# Side-chain replacements in a minibinder against a cupin domain protein

The binder covers a patch of loops and adjoining strands on a cupin domain protein from Pseudomonadota. This surface mixes proline, leucine and histidine side chains with charged residues and accessible backbone groups. The 65-residue binder meets it with an N-terminal loop and three helices.

Target sequence: MPFIDLDEVCEEFVTPKHSTAFGRLVTGEQVELGVLRYKKGEGAEPHQHPHEQIFLVLSGVVRATLGGEVRDLHKGQVMHVPPNLLHGIRILEDAEVISAKGIVDGVGHRI

Starting binder: QRRRFRPAREVARELLEQTGSAEAAIAWFEAWMAGAPKEGPDAEEDRERYREVVRSILRLAGLLR

Backbone model:
């Protein structure tokens, strides 16, 4: 289906190995789009994956650590994660984000 | 649960691979933890996690049994 209404997509824990990110995924052939929520105090420990990822904050505050640098991301701010670069996040205020992630071996966020 | 922890050895291995030394790996993890509340519902868990990950880094680097 080329047209998707997110209200019809079930929410899930999208990357249960690394985080408690909870939300909806739209899975294409080469990219996957997630609309994800986090609660304050949640996050993802430092990890890496072959998937390129672009992570946009829609609301809240996300402390991002990437390549040894730390930044607090607010609404409209973006973290670009190149393939295999170590990164982690900590949620400082309840957040909603968009995560665009490449698909590697048929898997995007669900690792 | 609100927080997901991988096996500490996996985190430590990836830190060592990315940074090249135990010192740099520990510094990276400390940067990620920086500013975490020293009191509150997660503070003791964070302290224990720090110890677990650091111990794993040292073991993998051959600096601890």
């Amino acid at each position: 289906m080329p047209f998707i209404d997110l209200d019809e997509v079930c929410e899930e824990f999208v990357t249960p190995k690394h985080s408690t990110a909870f939300g909806r995924l739209v899975t294409g052939e080469q990219v996957e789009l997630g609309v994800l929520r986090y609660k304050k105090g949640e996050g993802a420990e430092p990890h890496q994956h072959p998937h390129e990822q672009i992570f946009l904050v829609l609301s809240g505050v996300v402390r991002a650590t990437l390549g040894g640098e730390v930044r607090d991301l607010h609404k409209g701010q973006v973290m670009h994660v190149p393939p295999n670069l170590l990164h982690g996040i900590r949620i400082l205020e309840d957040a909603e984000v968009i995560s665009a992630k490449g698909i590697v071996d048929g898997v995007g966020h669900r690792i | 649960q609100r927080r997901r922890f991988r096996p500490a050895r996996e985190v430590a291995r990836e830190l060592l691979e990315q940074t090249g030394s135990a010192e740099a790996a520990i510094a990276w993890f400390e940067a990620w933890m920086a500013g975490a509340p020293k009191e509150g519902p997660d503070a003791e868990e964070d302290r224990e996690r720090y110890r677990e990950v650091v111990r794993s880094i040292l073991r993998l680097a051959g600096l601890l049994r």

All structures are computed, and every effect on binding is inferred from those models rather than measured. Each mutant is built on and compared with the template, the best design up to that point.

## 1. W28S

After W28S, the binder is predicted to hold the target more loosely than the template does. Trp28, in helix 2, lies against the target's Pro46, Thr65, Gly68, Leu86 and His87, whereas serine only grazes Leu86. The small polar side chain probably leaves this broad surface uncovered.

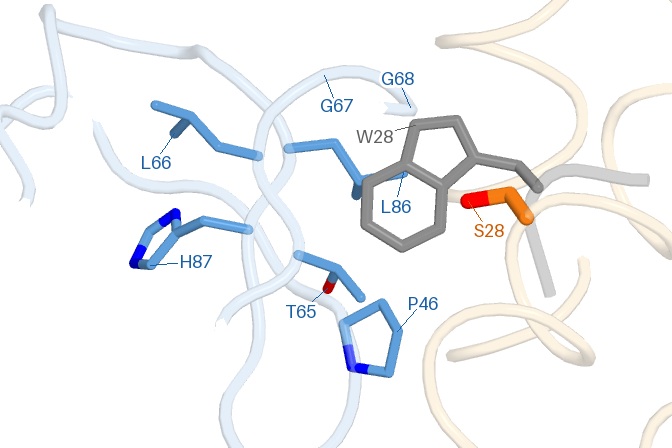
W28S beside target Pro46, Thr65, Leu86 and His87, with the old side chain gray, the new one orange and target residues blue. Only one of the repeated predictions is pictured each time, with dashes for its possible hydrogen bonds; the text follows the consensus of the predictions, so the two can differ.

## 2. F29Y+R49E

Introduced into the template, F29Y+R49E produces a predicted loss in binding. In helix 2, Phe29 rests on the target's Pro46, which tyrosine scarcely reaches. In helix 3, reversing the charge of Arg49 removes its salt bridge with target Glu45. Either change could be responsible.

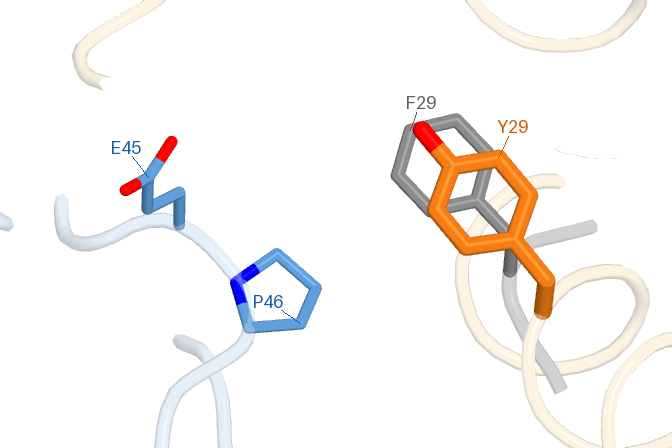
F29Y with target Glu45 and Pro46.

## 3. E14D+A31T

With E14D+A31T introduced, the predicted affinity rises. The shorter Asp14, in helix 1, still contacts the target's Gln48 but loses the hydrogen bond to its backbone. Thr31, in helix 2, brushes target Thr65 and Val70 as alanine does, and also Gly68. Binder Trp32 and Ala34 lose hydrogen bonds, so the contacts do not explain the gain. Both replacements enter the template.

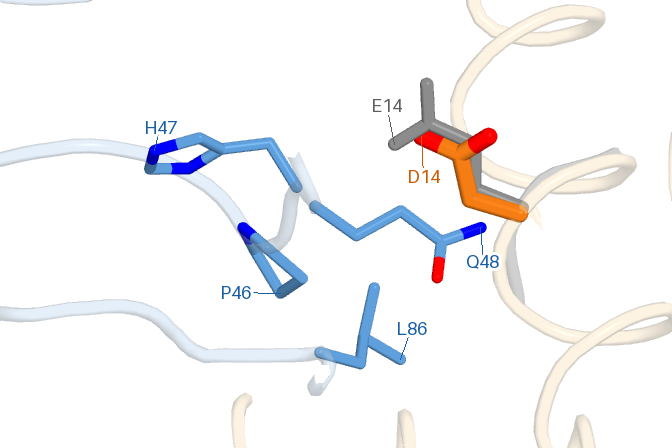
E14D with target Pro46, His47, Gln48 and Leu86.

## 4. E30D

After E30D, the modelled binder grips the target more tightly than the template does. Neither acidic side chain at this helix 2 position makes lasting contact with the target. Binder Trp32 regains its packing against target Thr65, suggesting an indirect adjustment of the helix. Asp30 is carried forward.

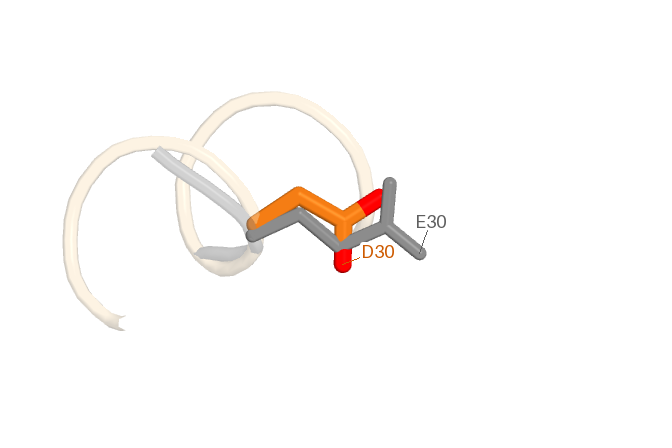
E30D, with no target residue close enough to be drawn.

## 5. F5Y+Q18E

In this template, F5Y+Q18E produces a loss in computed binding. Loop residue 5 contacts the target's Glu45 with either ring. Gln18, in helix 1, hydrogen-bonds to target Gln48 and the Asn84 backbone and lies against Leu85 and Leu86, while glutamate keeps only the Leu86 contact. Glutamate cannot donate hydrogen bonds as the amide does, a plausible cause, although Q18E is not tested alone.

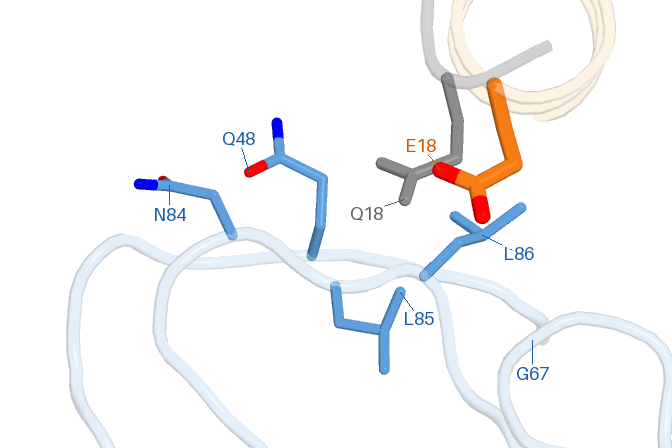
Q18E with target Gln48, Asn84, Leu85 and Leu86.

## 6. F29Q+A36N

With F29Q+A36N introduced, the predicted affinity falls sharply. In the template, Phe29 lightly touches the target's Pro46, and Ala36, in the loop after helix 2, skims Arg90. Both become polar amides. The mutant cannot be placed reliably on the target, so no particular contact can be blamed.

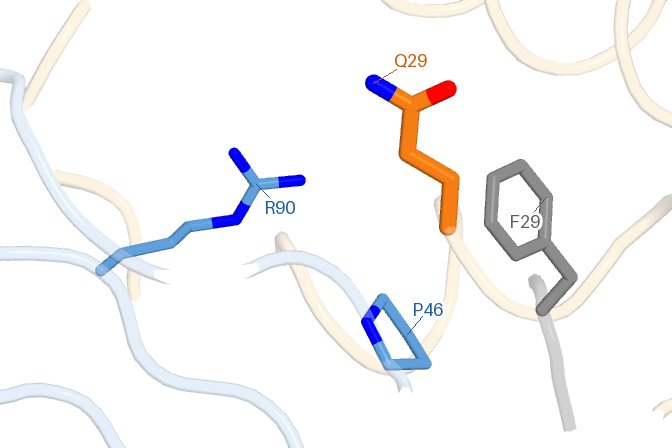
F29Q near target Pro46 and Arg90, with the mutant laid onto the earlier design's pose.

## 7. R2N+R4T

After R2N+R4T, the binder is expected to hold on far more loosely than the template does. In the N-terminal loop, residue 2 makes only glancing contacts before and after. Arg4 hydrogen-bonds to the backbone of target Pro16 and lies along Ser19 and Thr20, whereas threonine merely brushes that loop. The shorter side chains may lack the necessary reach.

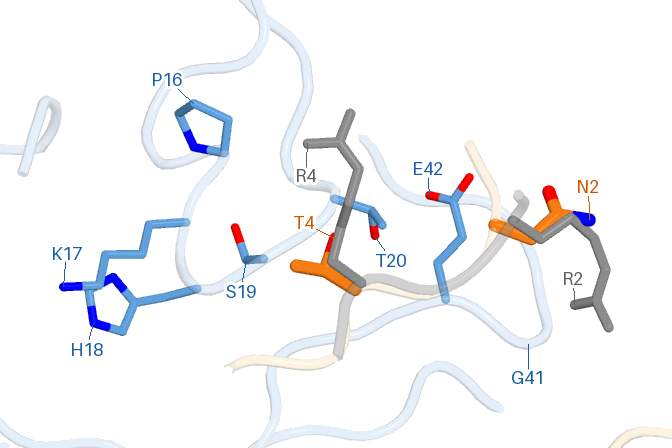
R2N+R4T with target Pro16 through Thr20, Gly41 and Glu42.

## 8. W32Y

Placed in the template, W32Y produces a predicted loss in binding. Trp32, in helix 2, contacts the target's Glu45, Pro46, Thr65, Gly88, Ile89 and Arg90. Tyrosine retains these and hydrogen-bonds to the Ala44 backbone, but the binder's backbone bonds from residue 32 to target Arg90 and from Gly35 to target Arg63 disappear. The larger indole probably seats the helix better.

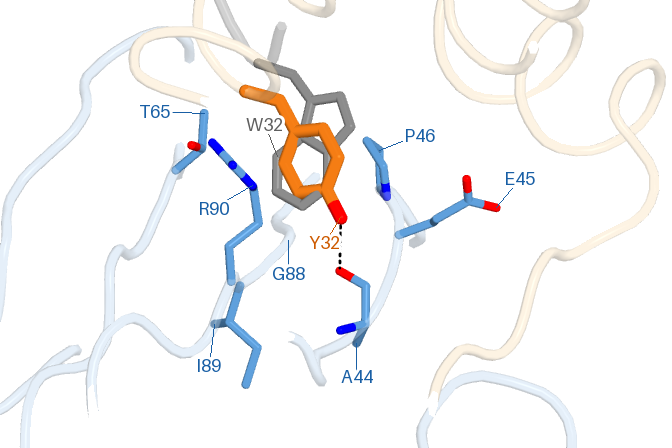
W32Y with target Ala44, Glu45, Pro46, Thr65 and Arg90.

## 9. F5Y+R6G

With F5Y+R6G introduced, the computed affinity drops steeply. Tyr5 keeps the contact with target Glu45 and adds His18. Loop residue Arg6 lies against target His18 and His47 and hydrogen-bonds to the Pro46 backbone, while glycine offers only a main-chain bond to Lys17. Losing this bridge between target loops, and making the binder's loop more flexible, may account for the drop.

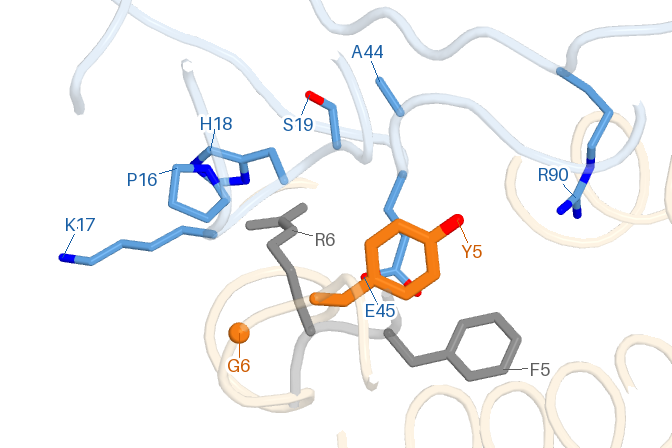
F5Y+R6G with target Lys17, His18, Ser19 and Glu45.

## 10. W32M

After W32M, the predicted hold on the target is much looser than the template's. Methionine still meets target Pro46, Thr65 and Gly88 but gives up Glu45, Ile89 and Arg90, including the backbone hydrogen bond. Since tyrosine costs less, this site appears to need a broad aromatic face as well as hydrophobicity.

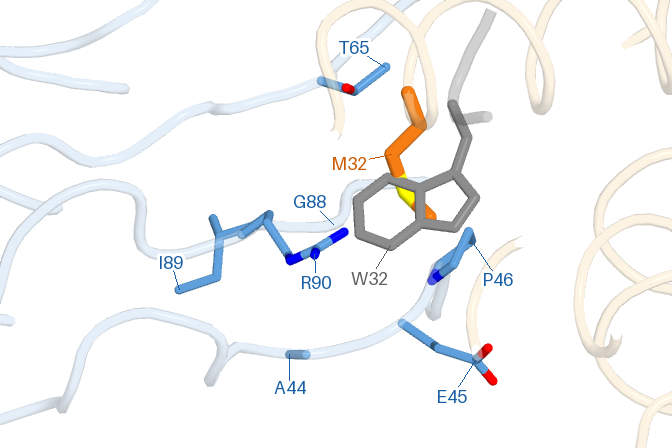
W32M with target Glu45, Pro46, Thr65, Ile89 and Arg90.

## 11. R3F+F5Y

Introduced into the template, R3F+F5Y produces a predicted gain in binding. Arg3 puts a positive charge near the target's Arg90, whereas phenylalanine packs against Gly43, Ala44 and Arg90 itself. Binder Arg2 also moves near Arg90, but gains contact with target Gly41 and a main-chain hydrogen bond with Gly43. Tyr5 stays on target Glu45. Exchanging repulsion for packing at position 3 is a likely benefit, though neither replacement is isolated. Both are retained.

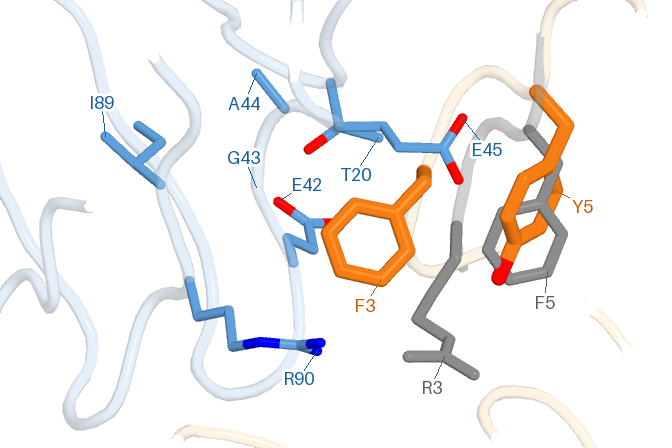
R3F+F5Y with target Gly43, Ala44, Glu45 and Arg90.

## 12. R59E

With R59E introduced, the predicted affinity holds about steady. Neither arginine nor glutamate at this helix 3 position engages the target, which probably explains why the charge reversal is tolerated. The template keeps Arg59.

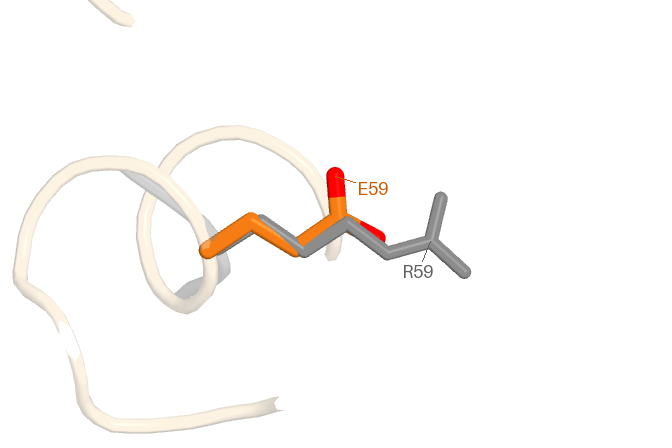
R59E, with no target residue within drawing range.

## 13. G35A

After G35A, the modelled binder holds the target far more loosely than the template does. Gly35, at the end of helix 2, only skims target Arg63 and Arg90, and alanine presses against both. The binder shifts, and its Arg2 loses target Gly41 and Gly43. There seems to be too little room for even a methyl group.

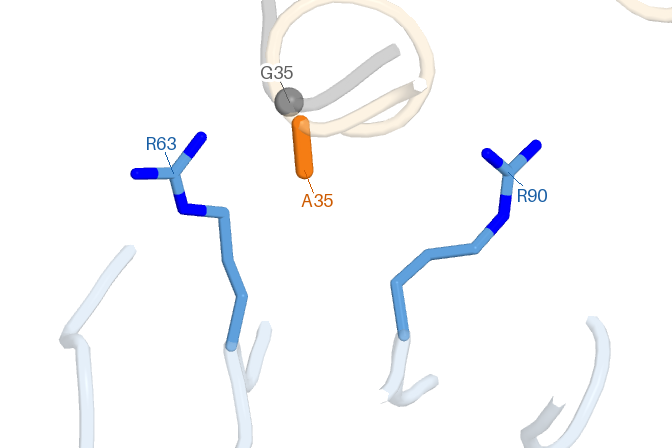
G35A with target Arg63 and Arg90.

## 14. L15I+D46A

In the template, L15I+D46A produces a large loss in expected binding. Ile15, in helix 1, keeps leucine's contact with target Leu86 and adds Pro46. Ala46, in helix 3 of the binder, cannot form aspartate's salt bridge with target Arg90, and binder Arg2 again loses Gly41 and Gly43. The missing charge pair is a plausible cause, but the branched isoleucine may also disturb its helix.

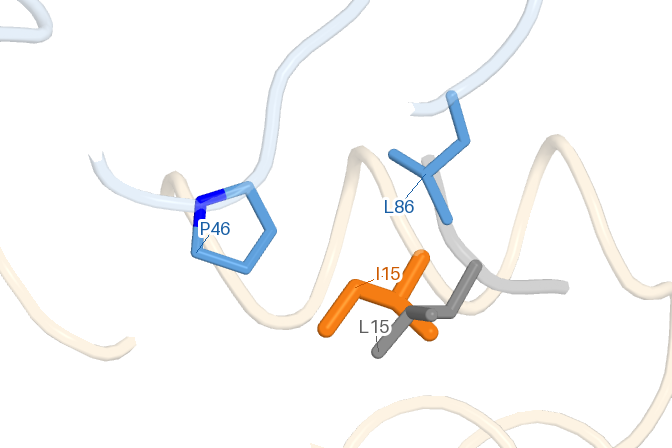
L15I with target Pro46 and Leu86.

## 15. D14E+R49E

With D14E+R49E introduced, the predicted affinity falls a long way. Restoring glutamate at position 14 moves its contact from target Gln48 to His47. Glu49 turns the salt bridge with target Glu45 into a close pair of negative charges, and binder Arg2 loses its hold on Gly41 and Gly43. Repulsion probably contributes, although D14E also undoes part of an earlier favorable pair.

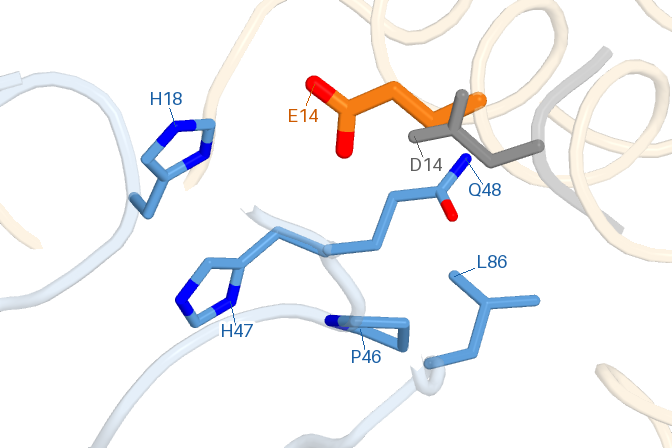
D14E with target Pro46, His47 and Gln48.

## 16. M33D+R49I

After M33D+R49I, the computed grip is much weaker than the template's. Residue 33, in helix 2, only grazes target Arg90, and aspartate forms no salt bridge there. Isoleucine at position 49 loses the pairing with target Glu45 without adding repulsion. Every mutant lacking Arg49 fares worse, which suggests the bridge matters, but each carries a second replacement.

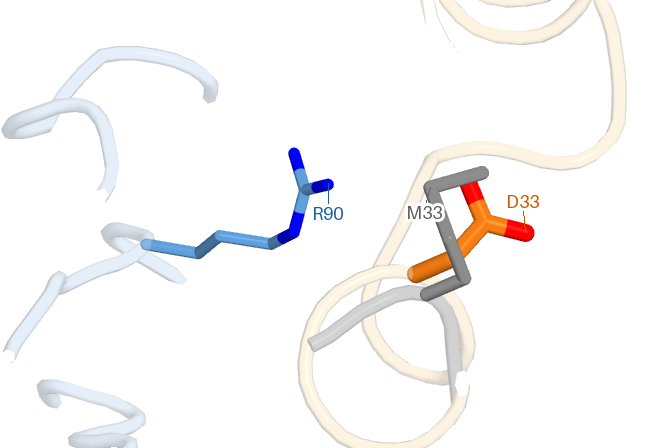
M33D with target Arg90.

## 17. F29L+M33L

Introduced into the template, F29L+M33L produces a large predicted loss in binding. Phe29 rests on target Pro46 and Met33 lies at the edge of Arg90. Although leucine keeps both positions hydrophobic, no dependable binding arrangement emerges. Side-chain shape may matter for packing helix 2, but there are no reliable new contacts to confirm this.

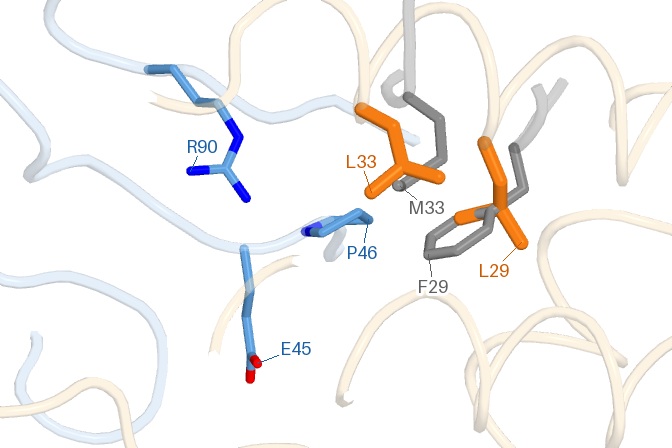
F29L+M33L with target Glu45, Pro46 and Arg90.

## 18. R6N+M33W

With R6N+M33W introduced, the expected affinity falls sharply. Arg6 spans target Lys17, His18 and His47 and bonds to the Pro46 backbone, a reach that asparagine probably lacks. Tryptophan adds bulk where Met33 just meets target Arg90. The mutant's placement is too uncertain to tell which change matters.

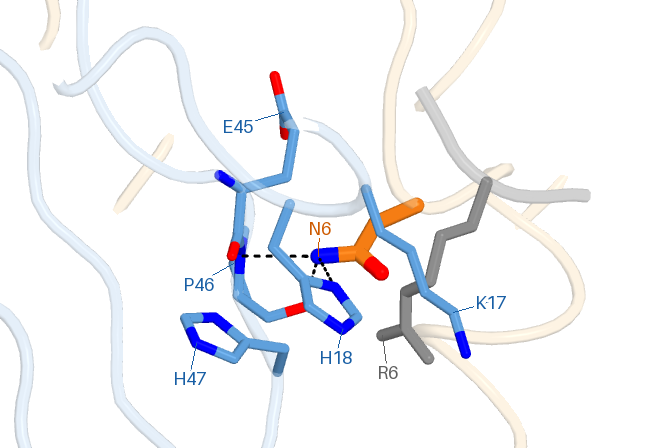
R6N with target Lys17, His18, Pro46 and His47.

## The best design

The best design carries R3F+F5Y+E14D+E30D+A31T. It is predicted to bind far better than the starting binder, with a confidently modelled interface.

Final sequence: QRFRYRPAREVARDLLEQTGSAEAAIAWFDTWMAGAPKEGPDAEEDRERYREVVRSILRLAGLLR

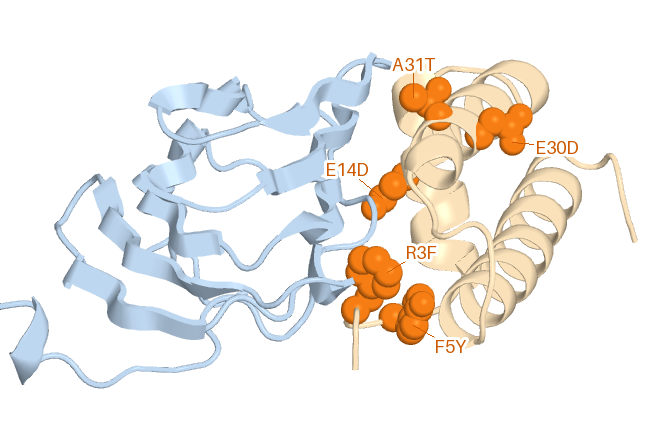
The final complex, with the target pale blue, the binder pale orange and side chains that differ from the start shown as orange spheres.

## What the predictions favor on this target

The predictions favor large aromatic side chains around the target's Pro46. The clearest evidence is for binder Trp28 and Trp32, which also cover target Thr65 and the stretch from Leu86 to Arg90, and for Gly35, which leaves room beside target Arg63 and Arg90.

Other preferences rest on paired replacements and are less certain. In the binder's loop, the models favor Phe3 against target Gly43, Ala44 and Arg90, Tyr5 on Glu45, and long arginines at positions 4 and 6 along the loop around His18. In helix 1, they favor Leu15 on target Leu86 and the Gln18 amide for bonding to Gln48 and Asn84. Helix 2 does best with Phe29 and Met33 intact. Helix 3 supplies complementary charges, binder Asp46 for target Arg90 and binder Arg49 for target Glu45. Asp14, Asp30 and Thr31 accompany predicted gains that direct contacts do not explain.

The models argue against shrinking the tryptophans, shortening the loop arginines together with their neighbors, adding bulk at position 35, breaking either salt bridge, or placing an acidic side chain next to the target's Glu45.